# Antibody mutations against a thioredoxin family protein

The target is a thioredoxin family protein from the Bacteroidota/Chlorobiota group.

Target sequence: MDVLIIATKDCSHRPILEKKMKEMDVEYTVKYVEDDPETMRKYQIRNSPNLVVNEELVFSPSPDRSLPSDEELKNFINRED

Starting Fv, numbered sequentially along the heavy (H:) and light (L:) chains: VH: EVQLQESGPSLVKPSQTLSLTCSVTGDPSNVLRWSWIRKFPGNKLEYMGYILIGGSTNYHPSLKSRISITRDTSKNQYYLQLNSVTTEDTATYYCASQPNYVWGAGTTVTVSS VL: DIVLTQSPATLSVTPGDSVSLSCRASQSVSDHLHWYQQKSHESPRLLIKYADTRLSGIPSRFSGSGSGTDFTLSINSVETEDFGMYFCQQRKKGPRTFGGGTKLEIK

Computed backbone of the complex, before any changes:
């Protein structure tokens, strides 16, 4: 399983998402929008933070949602086969 | 909380398939993954791989061609298969659950002619 | 693979001594470094997660420190039940890897 957080360097919500990944015992990487324009184009990133699981963008923020819920995170990590 | 117990043969011949079962009792509702770990003679630990509760697997790259981790959720059992074993696969094998960090007692497997 | 090197391989101590066990990573693991204890005839037990966070039920004489590549497990005033093997593990990058262990034994 491949978990990627895509965020701006000054994102206040990225540390919260990282803490949740740690609590779930999930290996993850962080890529910063300022440093990685190829990743930005690949996933069409417009905001921060974003979550990619197995090369699929599963979460992007919206005006009413800055972070996924704990239940959503569990579902993204433990998808049915 | 969960309890884990490994079972299977204690002796396997080279070139055969090692098959182990992890039997789970108790409440697994906070478990997200089931892992297999082995400890070689000389106290070296290797994380072999895991299966998520949704069925997706992840394997150590050095084992990827020989390993299979599967499950039967109706029996609360998780299985390890390791094909084409050699004497270098002699180890104590553990199953473990995360993120609650519970381990089974371990089962020792010797690969010998 | 990220290699974890533990030192020393063996520590011989008297109960009441204070000790430090070292774990060094071949590349940065940030704070994704964990410590396990394995006593004779037991399965491994997680003591410290994320470099410095002690699990519930673990005695306060155990503490962890470090980040990046250099990590330490400290045992203040070793007790007789503390003898056994100690392993570090990284979970920053797959595959998850363990150090070679430090044996804590009675002098």

None of these antibodies has been made or tested, so every structure and binding effect is a prediction.

## 1. Position L:96

In CDR-L3, L:R96 forms salt bridges with target D25 and E27 and hydrogen-bonds to the D25 backbone. Is R to N at position 96 positive, negative or null for affinity?

Prediction: Strongly negative, most likely. The candidate has no reliable pose. Short, neutral asparagine probably cannot replace a long cation serving two acids.

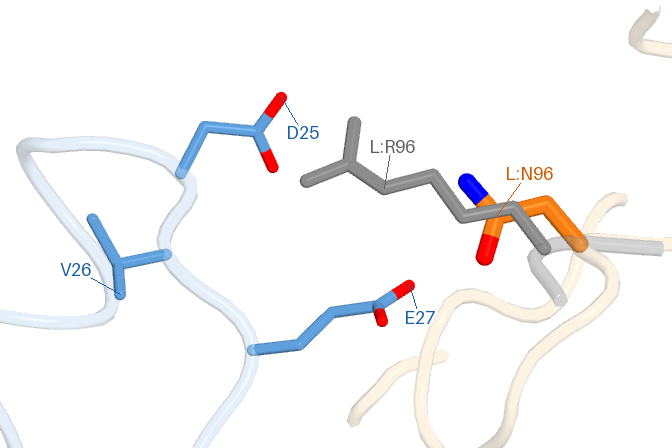
R to N at L:96 beside target D25, V26 and E27, with the old side chain gray, the new orange and the target blue. The close-ups each come from a single predicted structure, whose polar contacts are dashed; a bond that most other predictions lack is treated as absent in the text.

## 2. Positions H:52 and H:98

H:L52 in CDR-H2 rests on target M1, and H:Q98 in CDR-H3 on D25. What verdict would you give L to H at position 52 with Q to W at position 98?

Prediction: Very unfavourable; binding drops sharply. No dependable pose emerges. Tryptophan might crowd D25, but neither mutation can be blamed separately.

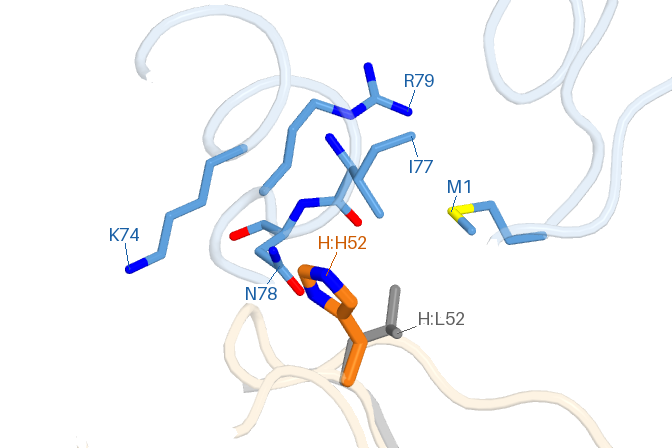
L to H at H:52, overlaid on the earlier pose, with target M1, K74, I77, N78 and R79.

## 3. Position H:50

H:Y50 in CDR-H2 only grazes target M1 and E27. Does Y to I at position 50 undermine the baseline's binding?

Prediction: Yes, it weakens it. The pose becomes uncertain. Such light contacts explain little, though the ring may support neighbouring loops.

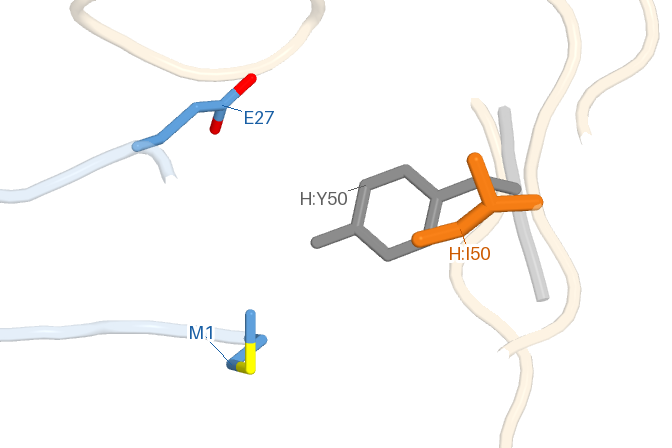
Y to I at H:50, with target M1 and E27.

## 4. Position H:55

H:G55 in CDR-H2 has no lasting target contact. How would you rate G to W at position 55 for affinity?

Prediction: Strongly negative, most likely. The complex cannot be modelled with confidence. The turn may need glycine's flexibility or lack room for tryptophan.

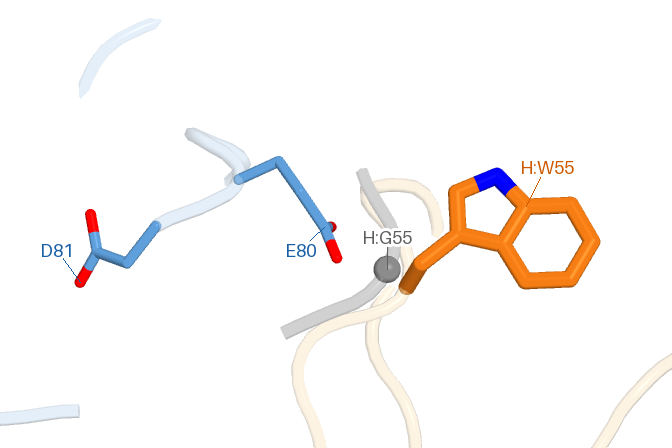
G to W at H:55, with target E80 and D81.

## 5. Positions H:99 and L:91

H:P99 in CDR-H3 lies against target M24, while L:R91 in CDR-L3 pairs with D25. What is your verdict on P to T at position 99 with R to S at position 91?

Prediction: Unfavourable; binding goes down. Without a trustworthy pose, and with two mutations at once, the cause stays open.

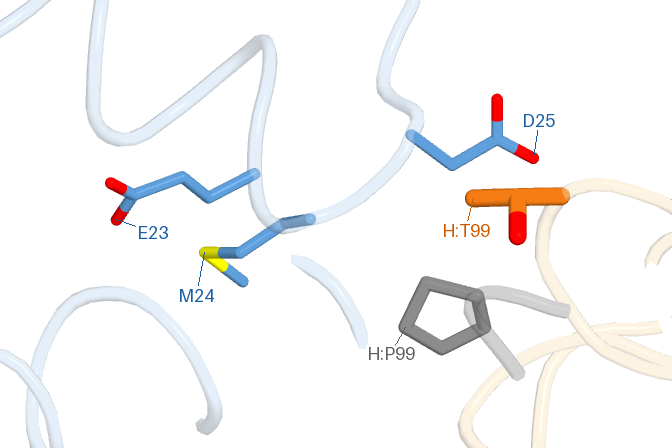
P to T at H:99, overlaid on the earlier pose, with target E23, M24 and D25.

## 6. Position L:91

L:R91 has its salt bridge to target D25. Does R to M at position 91 undermine the baseline's binding?

Prediction: No, it improves greatly on it. L:M91 only brushes D25 and E27, so new contacts do not explain the gain. With H:R33 and L:R96 nearby, a third arginine may crowd in too much charge, whereas methionine fills space neutrally. This candidate becomes the baseline.

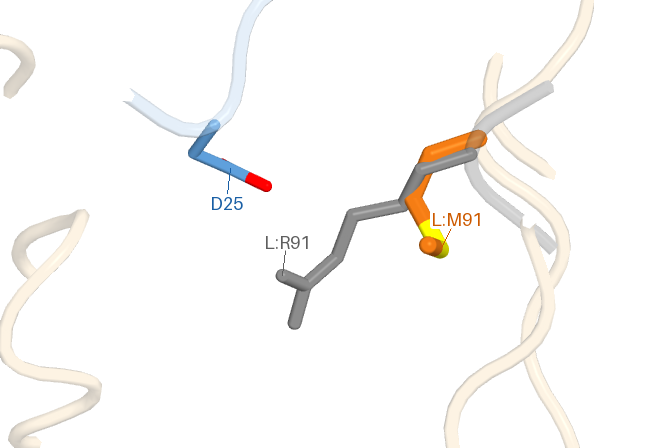
R to M at L:91, with target D25.

## 7. Position H:52

H:L52 sits against target M1. Would you rate L to N at position 52 positive, negative or null for affinity?

Prediction: Positive, most likely. H:N52 packs against target N78 instead. H:R33 in CDR-H1 switches its salt bridge from D25 to E27, and H:Q98 trades packing on D25 for a hydrogen bond. A small amide probably suits this polar target loop, and the mutation is kept.

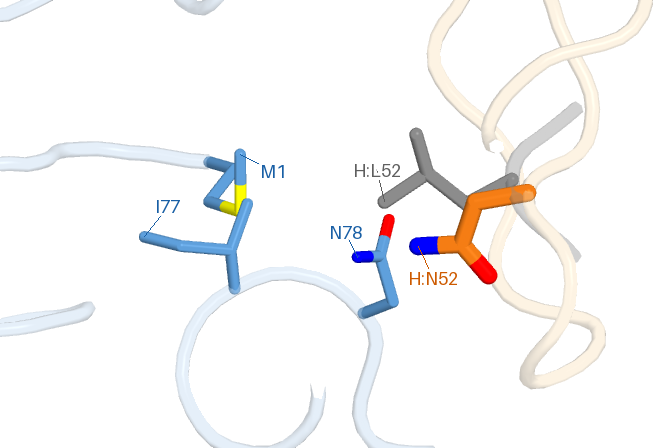
L to N at H:52, with target M1, I77 and N78.

## 8. Position L:96

L:R96 holds both target D25 and E27. What verdict would you give R to K at position 96?

Prediction: Unfavourable; binding goes down. L:K96 keeps E27 but loses D25, and new hydrogen bonds from H:S56 to target D81 and L:Y50 to D25 do not compensate. Charge alone seems insufficient: arginine's broad tip can engage both acids.

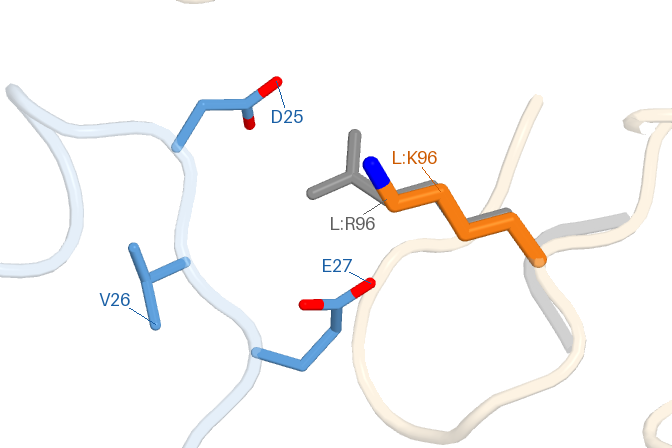
R to K at L:96, with target D25, V26 and E27.

## 9. Positions H:56 and L:94

H:S56 in CDR-H2 skims target R79, E80 and D81, while L:G94 in CDR-L3 makes no regular contact. Does S to G at position 56 with G to L at position 94 undermine the baseline's binding?

Prediction: No, it builds on it. H:G56 still skims the same residues, L:L94 packs against E27, and L:K92 gains a hydrogen bond to the target Y28 backbone. The added packing may help, but the credit cannot be divided. Both mutations join the baseline.

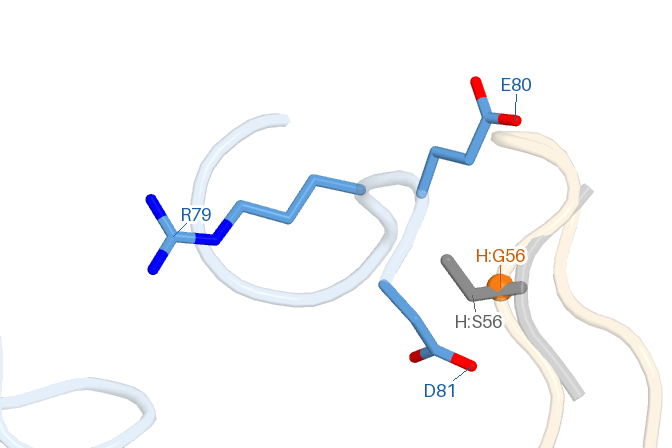
S to G at H:56, with target R79, E80 and D81.

## 10. Positions H:32 and H:56

H:L32 in CDR-H1 packs against target M24 and K74, and H:G56 lightly touches R79 to D81. How do you rate L to A at position 32 with G to Y at position 56 for affinity?

Prediction: Strongly negative, most likely. H:A32 merely grazes N78, while H:Y56 packs on M1 and bonds to its backbone. H:N52 loses N78, and H:Q98 and L:H34 lose their hydrogen bonds to D25. Lost hydrophobic packing, added bulk or both could be responsible.

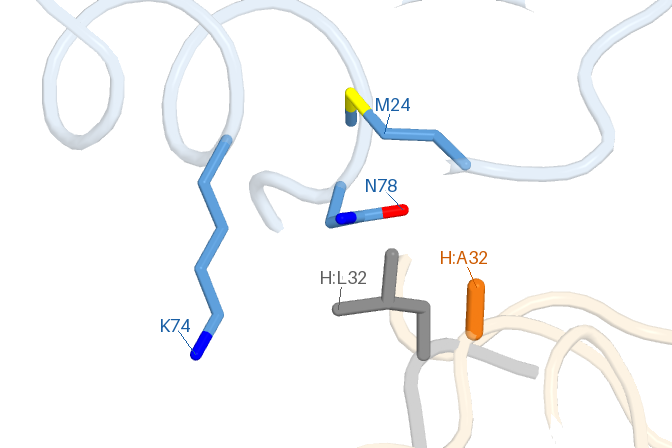
L to A at H:32, with target M24, K74 and N78.

## 11. Position H:99

H:P99 now nestles against target E23 and M24. What is your verdict on P to L at position 99?

Prediction: Very unfavourable; binding drops sharply. H:L99 finds no stable contact, L:H34 and L:R96 lose hydrogen bonds to D25, and L:K92 leaves target T29. Proline probably shapes CDR-H3 to fit this helix end.

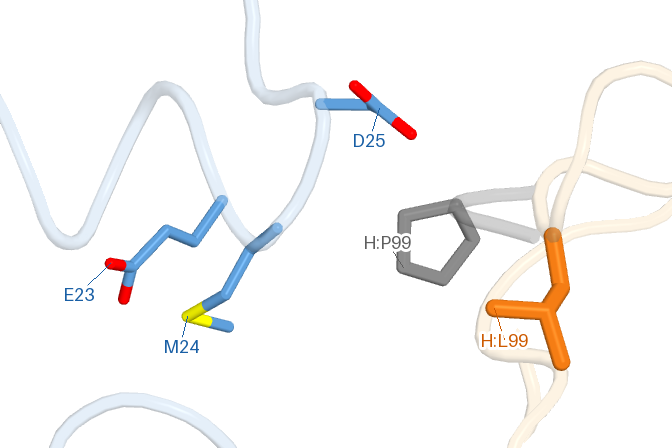
P to L at H:99, with target E23, M24 and D25.

## 12. Position L:50

L:Y50 in CDR-L2 packs against target K22 and hydrogen-bonds to its backbone. Does Y to G at position 50 undermine the baseline's binding?

Prediction: Yes, severely. Glycine makes neither contact. H:R33 shifts from E27 to M24 and D25, while H:Q98 and L:K92 lose their hydrogen bonds to D25 and Y28. The tyrosine probably helps keep the whole interface aligned.

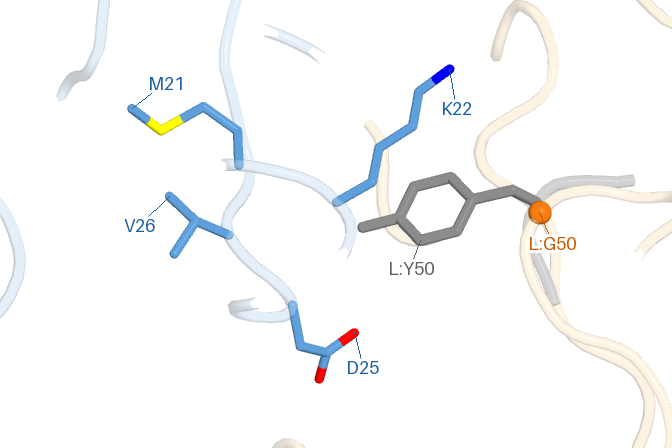
Y to G at L:50, with target M21, K22, D25 and V26.

## 13. Position H:99

H:P99 contacts target E23 and M24. Is P to I at position 99 positive, negative or null for affinity?

Prediction: Strongly negative, most likely. Isoleucine also loses touch with the target, and H:Q98 packs on D25 without its hydrogen bond. Hydrophobicity apparently cannot replace proline's compact, rigid ring.

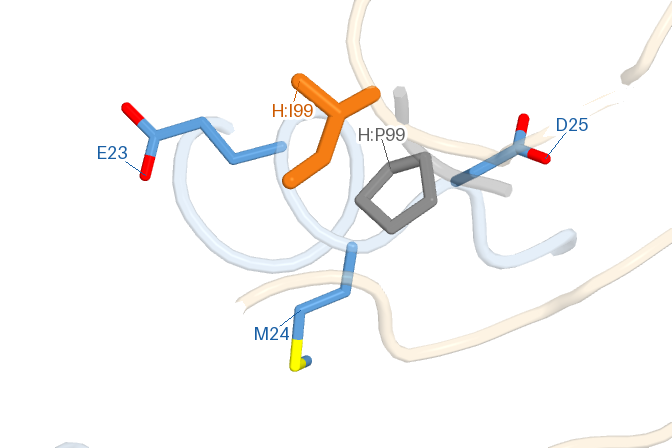
P to I at H:99, with target E23, M24 and D25.

## 14. Position H:57

H:T57 in CDR-H2 has no persistent target contact. What verdict would you give T to V at position 57?

Prediction: Neutral; binding is about flat. Similarly shaped valine also stays clear of the target, though H:L32 adds packing on N78. The hydroxyl seems dispensable, and the baseline stands.

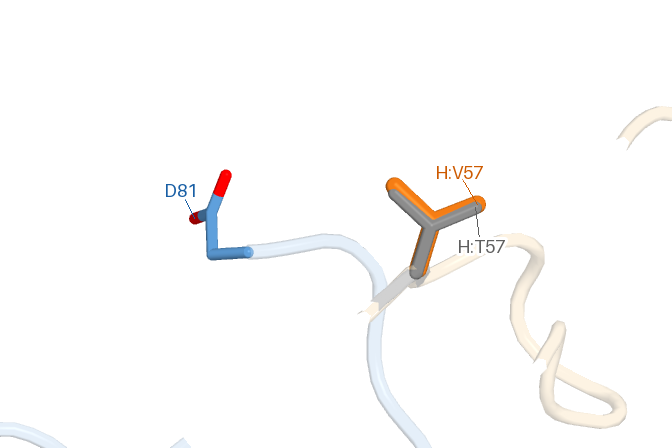
T to V at H:57, with target D81.

## 15. Position H:52

H:N52 packs against target N78 and hydrogen-bonds to the R79 backbone. Does N to L at position 52 undermine the baseline's binding?

Prediction: Yes, it weakens it. Leucine only brushes M1, I77 and N78. H:G54 loses its backbone bond with N78, H:R33 returns from E27 to D25, and H:Q98 loses its hydrogen bond to D25. The amide appears to organise contacts beyond its own.

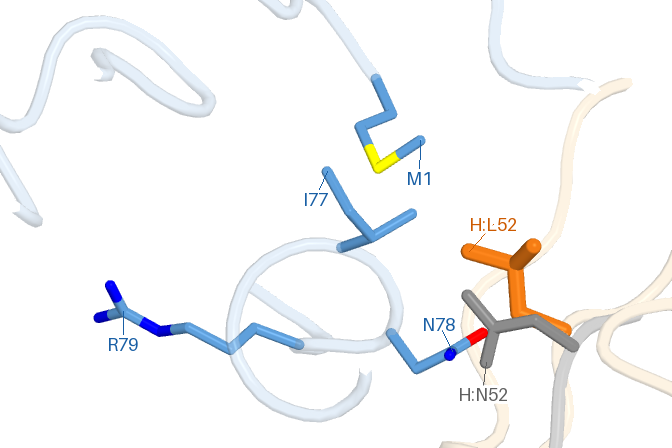
N to L at H:52, with target M1, I77, N78 and R79.

## What this target wants

The best design is candidate 9, carrying L:M91, H:N52, H:G56 and L:L94. It has a confidently modelled interface and is predicted to bind far better than the start.

Final sequence: VH: EVQLQESGPSLVKPSQTLSLTCSVTGDPSNVLRWSWIRKFPGNKLEYMGYINIGGGTNYHPSLKSRISITRDTSKNQYYLQLNSVTTEDTATYYCASQPNYVWGAGTTVTVSS VL: DIVLTQSPATLSVTPGDSVSLSCRASQSVSDHLHWYQQKSHESPRLLIKYADTRLSGIPSRFSGSGSGTDFTLSINSVETEDFGMYFCQQMKKLPRTFGGGTKLEIK

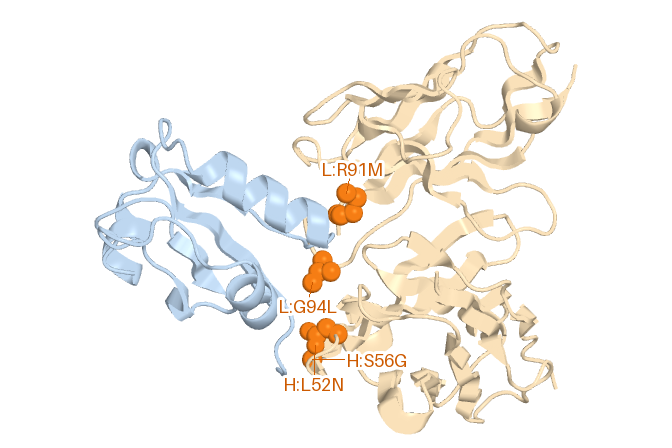
The final complex, with the target pale blue, the binder pale orange and side chains that differ from the start as orange spheres.

Around target D25 and E27, the predictions favor well-placed charge: arginine at L:96 spans both acids, H:R33 pairs with E27, and H:Q98 and L:H34 hydrogen-bond to D25. L:91 does better as neutral methionine than as another arginine.

Along target K22 to M24, they favor tyrosine at L:50 and proline at H:99, supported by hydrophobic H:L32 and a salt bridge from L:D31 to K22. At target N78 and R79, they favor a small amide at H:52. H:G56 and L:L94 are favored as a pair.

The predictions argue against asparagine or lysine at L:96, larger aliphatic residues at H:99, stripping the ring from either H:Y50 or L:Y50, and tryptophan at H:55.